User: The target is Activator of Hsp90 ATPase homologue 1/2-like C-terminal domain-containing protein.

Target sequence: MENLVYEVEIEAPIEKVWELLWNNKTYNAWTKFFAPDSSMRTDWQIGGKTYFLDGEGNGMVSTIEELKKPEILIFKHLGMIKDGKEDLESEEVKGWSGSLEKYFLSQYDNVTTLKVELATLPEYMGMLKSGFVQGFDVIKKLAEEK

Starting minibinder: MNEEALEKIRRYAKKFDSKEQFVELLRQWLEAYEKVGKDDPMAIPLSQSFEPYSSEEFKEAIERLERE

The predicted pose of the binder on its target:
């Protein structure tokens, strides 16, 4: 596992950037670069349940490790869900269960810095980096619209 | 050729600015997936979307989409 870190500066209020990232209406616009039909379903509770899903309801089971709106959101990935069944303990998930995906926002003056940190295998680094570059560019464009 | 796989990839390509943008994403993912599979949580949603299809069906569908 290697550490992926990426950040951008966005000339927009931190609350607008946060909303664009996590609102169901705009979520897929930036996350499509990771999964075309991506969606997120969450109870917004630390220690609760968060699902990162494809268009068929399959995907990843996670929990919120840290939440300080609008500055910090950290997910801990736990396992997979397929056909309504969660798998949190198989060999398939053991290699990565407990990995963190971290989002940090801070605002100085009229500029918000949006930063992501996560661990990934070297083989996925290029695709993931490309996804964040393109995805955060979408967030930047949407946030900076009048 | 698996026509369902091809049609799914065509549908996904329409969500992007161009089919070339999507094909590049898919190639990067496929290269990683063939080496390490689902050992990275960030790959899980995409891998689930294509899972009933073999790597060969997937490659054929990508090549077909490129020629269109």
């Amino acid at each position: 596992m290697e550490n992926l870190v990426y950040e951008v500066e966005i000339e927009a209020p931190i609350e607008k950037v946060w909303e664009l990232l996590w609102n169901n209406k705009t979520y897929n616009a930036w996350t499509k670069f990771f999964a075309p039909d991506s969606s997120m379903r969450t109870d917004w509770q630390i220690g609760g349940k968060t699902y990162f899903l494809d268009g068929e309801g399959n995907g990843m089971v996670s929990t919120i490790e840290e939440l300080k709106k609008p500055e910090i959101l950290i997910f801990k990935h736990l396992g997979m869900i397929k056909d309504g069944k969660e798998d949190l303990e198989s060999e398939e998930v053991k290699g990565w269960s407990g990995s963190l995906e971290k989002y940090f926002l801070s605002q100085y003056d009229n500029v918000t810095t949006l930063k992501v940190e996560l661990a990934t295998l070297p083989e996925y680094m290029g695709m993931l980096k490309s996804g964040f570059v393109q995805g955060f560019d979408v967030i930047k464009k949407l946030a900076e619209e009048k | 050729m698996n026509e369902e796989a091809l049609e799914k990839i065509r549908r996904y390509a329409k969500k992007f600015d161009s089919k070339e943008q999507f094909v590049e994403l898919l190639r990067q993912w496929l290269e990683a997936y063939e080496k390490v599979g689902k050992d990275d949580p960030m790959a899980i949603p995409l891998s689930q979307s294509f899972e009933p299809y073999s790597s060969e069906e997937f490659k054929e569908a990508i090549e077909r989409l490129e020629r269109e």

All structures and outcomes here are computed, not measured. What does D39G do to the binder?

Expert: Predicted affinity increases greatly, making this the baseline. The loop aspartate only grazes target M1, W96 and L121, and glycine only grazes L121 and Y124. Elsewhere, binder L25 and M42 gain contact with target F34. Removing a charge beside hydrophobic residues, or freeing the backbone, may help the loop settle.

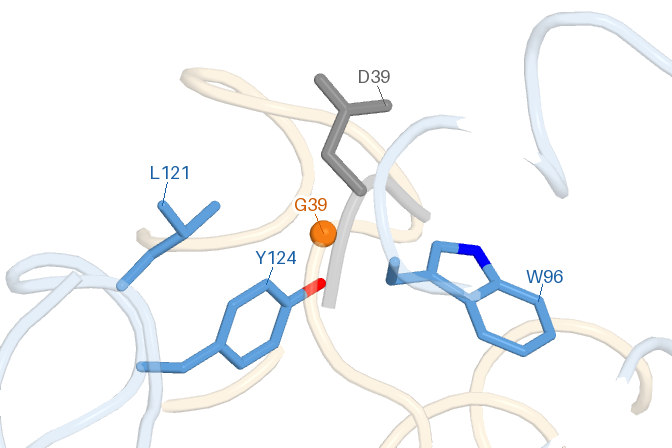
D39G near target W96, L121 and Y124, with the old side chain gray, the new orange and the target blue. Only one of the repeated predictions is pictured each time, with dashes for its possible hydrogen bonds; the discussion ignores those that don't recur across predictions.

User: What about I44W?

Expert: It ranks far worse. In binder helix 3, isoleucine rests against target G59, M60, M80 and W96. Tryptophan keeps only M80 of these and adds E92, suggesting that it is too bulky for this site.

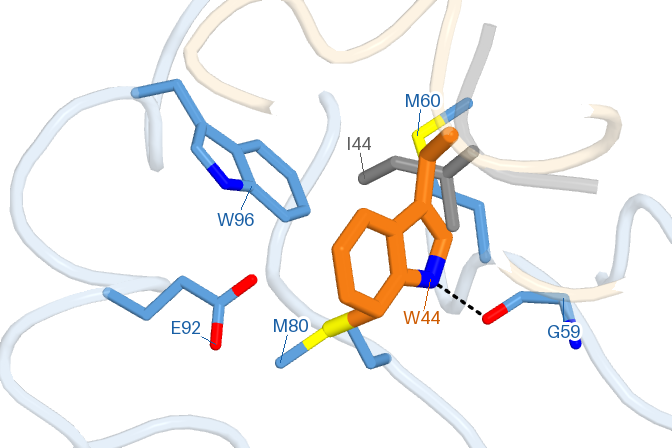
I44W with target G59, M60, M80, E92 and W96.

User: How does F16Q+G39L fare?

Expert: It ranks worse. Binder F16, in a loop, lies against target K32, F33 and P36, whereas glutamine merely brushes K32 and P36. Binder position 39 stays marginal as leucine. Lost aromatic packing is a plausible cause, but neither edit is isolated.

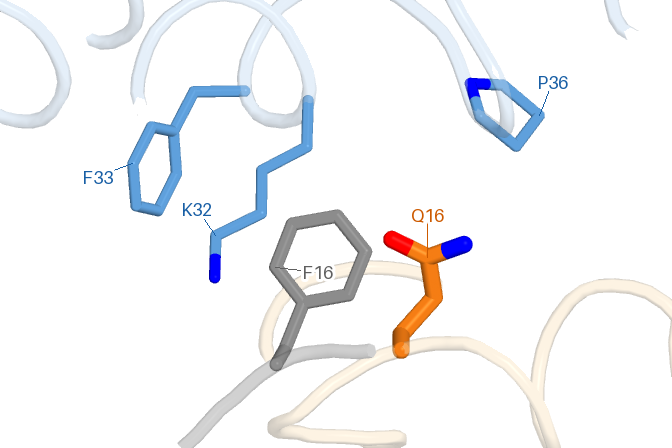
F16Q with target K32, F33 and P36.

User: And D40K?

Expert: Predicted affinity decreases sharply. The loop aspartate hydrogen-bonds to target T120 and leans on Y124. Lysine only skims Y124, and the binder shifts. A short hydrogen-bond acceptor may be what anchors this loop.

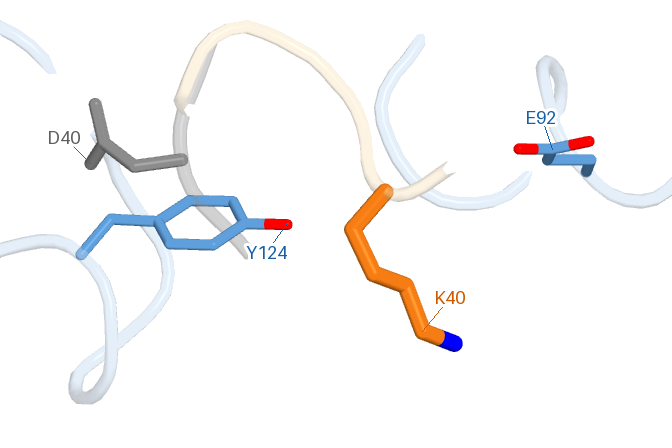
D40K near target E92 and Y124, with the old binder laid onto the new pose.

User: What happens with A32R+I44W?

Expert: This step ranks far worse. In binder helix 2, alanine sits against target E123 and Y124, while arginine meets M127 instead. Tryptophan again loses target W96, and the pose changes. I44W is harmful alone, so arginine's share is unclear.

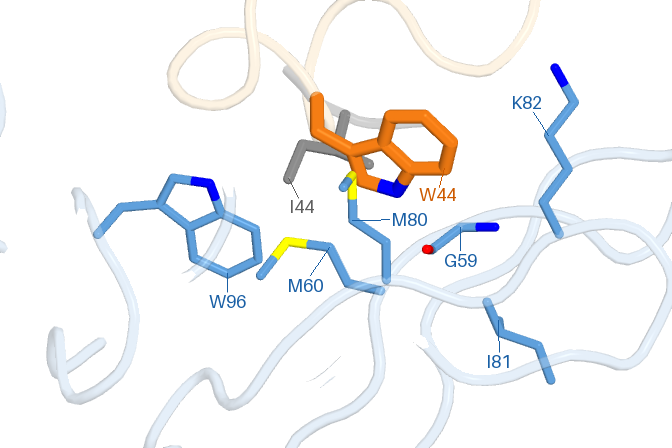
I44W with target G59, M60, M80, I81, K82 and W96.

User: What about K15S+A32W?

Expert: It ranks far worse. In the baseline, K15 of binder helix 1 forms a salt bridge with target D37, contacts P36 and makes a backbone hydrogen bond to K32. Serine cannot form that bridge, and tryptophan might crowd target E123 and Y124. The edited binder cannot be placed reliably, however, so its contacts are unknown.

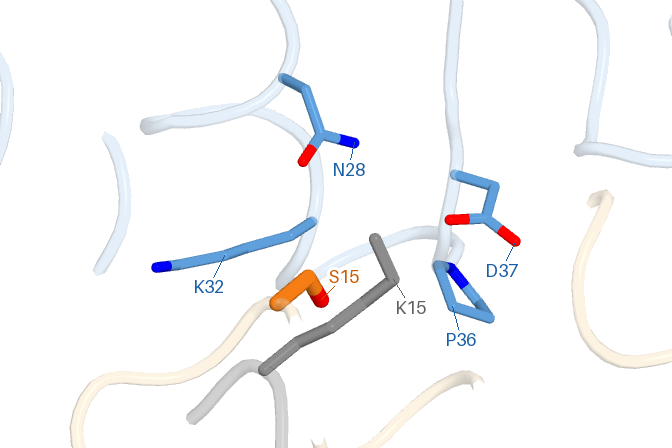
K15S with target N28, K32, P36 and D37.

User: And P41I+I44V?

Expert: The pair is expected to reduce affinity greatly. Binder P41 opens helix 3 against target M60, H77 and W96, but isoleucine there finds no lasting partner. The binder shifts, putting V44 against target Y124 and L128. Proline's rigid ring may help seat the helix, though this step cannot separate the edits.

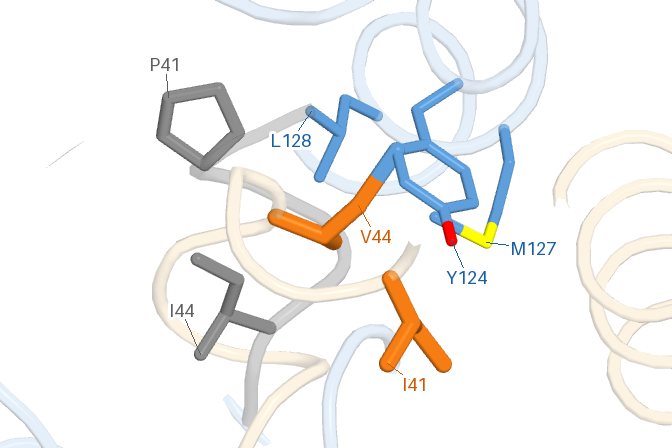
P41I+I44V near target Y124, M127 and L128, with the old binder laid onto the new pose.

User: How does Y12R+Q48R compare?

Expert: Predicted affinity decreases steeply. In helix 1, binder R12 replaces tyrosine's hydrogen bond to target D37 with salt bridges to D37 and E56. In helix 3, binder R48 trades a hydrogen bond to the target G59 backbone for contacts with Y27, F52 and E101. The binder moves, and its L25 leaves target F34 and M127, so the new charge pairs apparently do not offset the lost packing.

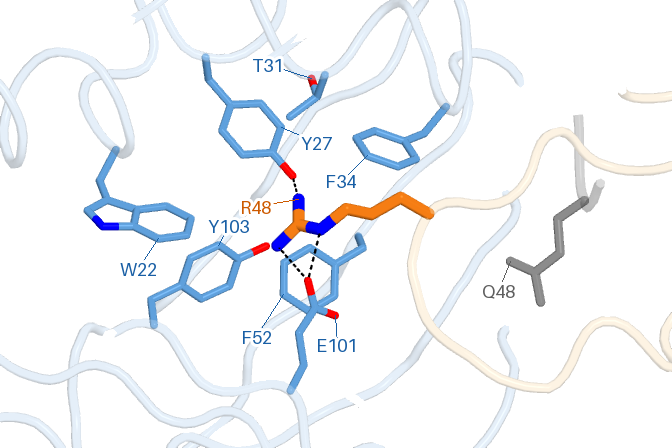
Q48R near target Y27, F52 and E101, with the old binder laid onto the new pose.

User: What does Q21S do?

Expert: It ranks worse. This helix 2 glutamine lightly touches target F33 and Q134, and serine has no steady contact. That small loss hardly explains the result, though binder K15 also loses its contacts with target K32 and P36.

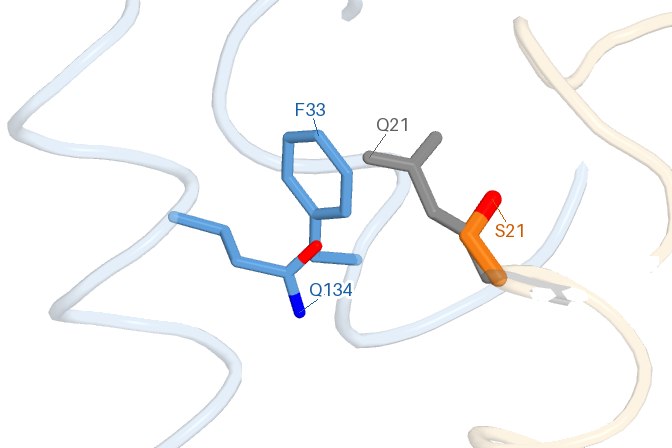
Q21S with target F33 and Q134.

User: And K15F+G37A?

Expert: It ranks far worse, and the pose shifts. Phenylalanine still contacts target K32, P36 and D37 but gives up the salt bridge. Alanine keeps the binder loop's backbone hydrogen bond to target Y124. The lost charge, a less flexible loop or both could be responsible.

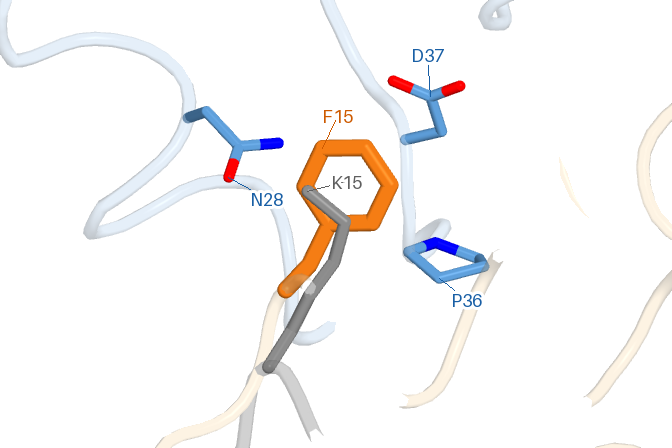
K15F with target N28, P36 and D37.

User: What about P45L+Q48F?

Expert: Predicted affinity increases, and both edits join the baseline. Proline makes only glancing contact from helix 3, whereas leucine nestles against target A35, S38, F52, L53 and G59. Phenylalanine exchanges glutamine's hydrogen bond for packing against target N58, G59 and K82. Fuller nonpolar contact probably helps, and removing a proline may steady the helix, but the credit belongs to the pair.

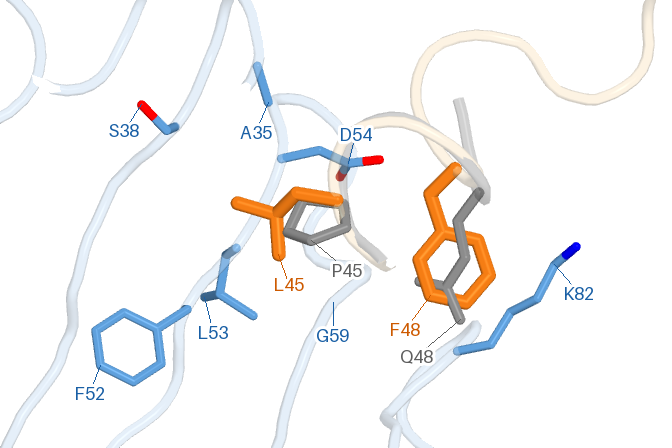
P45L+Q48F with target A35, S38, F52, L53, D54, G59 and K82.

User: How does Y12F+I44V fare?

Expert: It ranks better and becomes the baseline. Phenylalanine keeps tyrosine's contacts with target P36 and D37. Valine retains target G59, M60 and M80 but drops W96. These contacts do not explain the gain, although binder F16 and F22 regain target P36. Valine is thus tolerated here, hinting that P41I, or the different surroundings, caused the earlier setback.

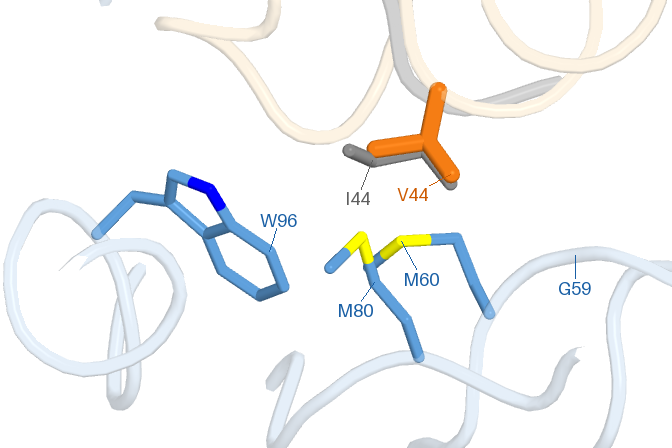
I44V with target G59, M60, M80 and W96.

User: What happens with K15F+G37F?

Expert: Predicted affinity decreases greatly. Binder F15 loses the salt bridge to target D37 and the contact with P36, while binder F37 loses the backbone hydrogen bond to target Y124. Binder R11 also stops pairing with target D37. Either edit could be costly, since both remove polar anchors.

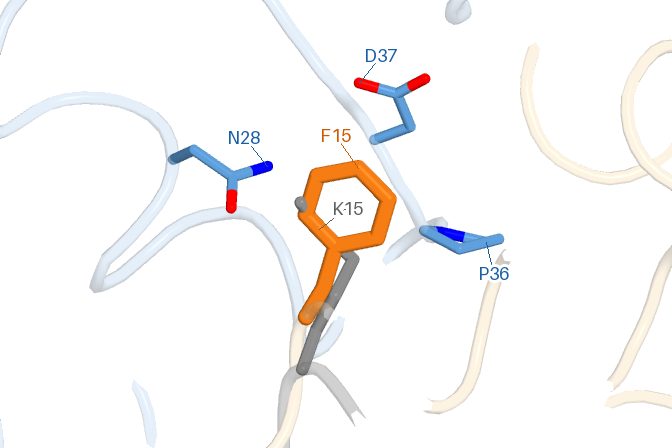
K15F with target N28, P36 and D37.

User: And K35Q+L45F?

Expert: This step ranks far worse. Glutamine in helix 2 still touches target E123, but without lysine's complementary charge. Phenylalanine keeps target A35, S38, F52 and L53 while losing D54 and G59. The flat ring may fit less well than leucine, though the lost charge may matter too.

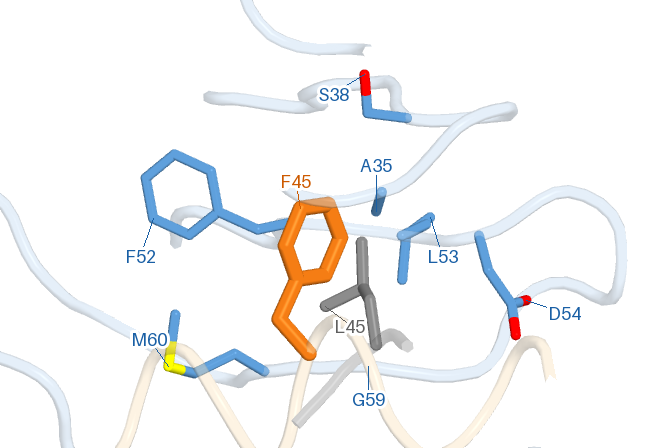
L45F with target A35, S38, F52, L53, D54, G59 and M60.

User: What does K38G do?

Expert: It is expected to reduce affinity sharply. The loop lysine lies along target M80 and forms a salt bridge with E92. Glycine loses both and just brushes target Y124, suggesting that lysine's long chain and charged tip help hold the loop.

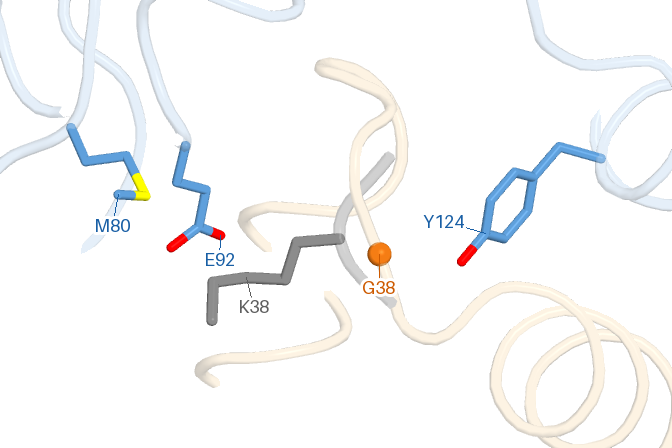
K38G with target M80, E92 and Y124.

User: How about L45R+L46F?

Expert: It ranks far worse. Arginine abandons most of leucine's contacts, instead touching target F52 and M60, hydrogen-bonding to Y27 and pairing with E101. Next to it in helix 3, phenylalanine turns a marginal position into one pressed against target F34, A35 and L128. Binder R11 and K15 both lose their salt bridges to target D37, so the local gains may come at the expense of other anchors.

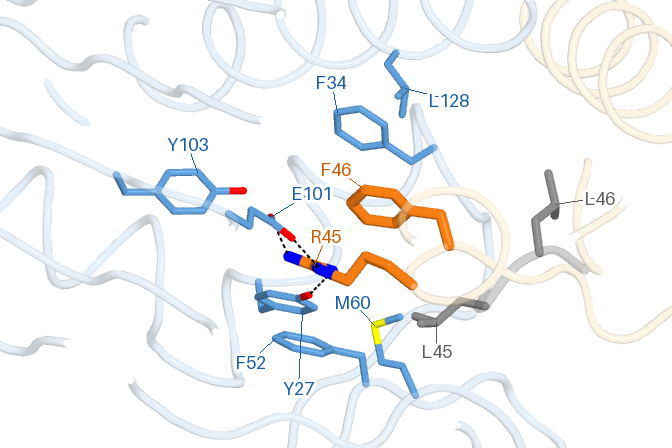
L45R+L46F near target Y27, F34, F52, M60, E101 and L128, with the old binder laid onto the new pose.

User: Which design ranks best overall, and what does this target want?

Expert: The best carries Y12F+D39G+I44V+P45L+Q48F. It ranks far better than the start, and its interface is predicted with confidence.

Final sequence: MNEEALEKIRRFAKKFDSKEQFVELLRQWLEAYEKVGKGDPMAVLLSFSFEPYSSEEFKEAIERLERE

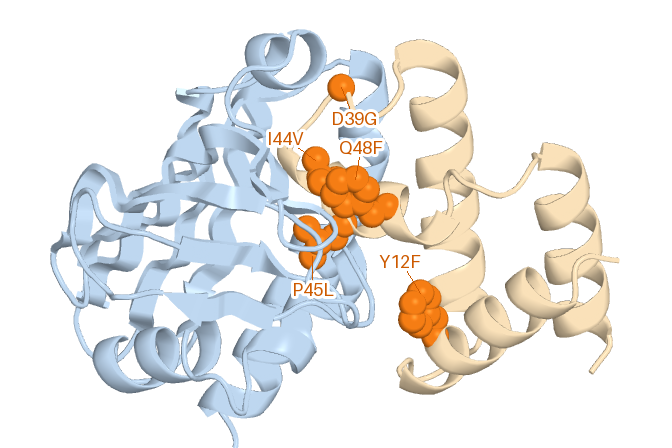
The final complex, with the target pale blue, the binder pale orange and the changed side chains as orange spheres.

The predictions favor positive charges at binder 11 and 15, facing target D37, and at binder 38, facing target E92. They favor aromatic rings at binder 12 and 16 around target P36. In helix 2, the best design keeps binder L25 against target F33, F34 and M127, and a small binder A32 beside target Y124. In the binder loop, glycine suits 37 and 39, with aspartate at 40 to hydrogen-bond to target T120.

Along binder helix 3, the predictions favor nonpolar side chains of matched size: proline at 41, valine or isoleucine at 44, and leucine at 45 together with phenylalanine at 48. These cover the target surface around F52, G59, M60 and M80.

Single edits argue against tryptophan at binder 44, lysine at 40, glycine at 38 and serine at 21. Paired edits, with less certain blame, argue against removing the charge at binder 15, adding bulk at 32 or 37, and placing arginine at 45 or 48, even where it gains a salt bridge.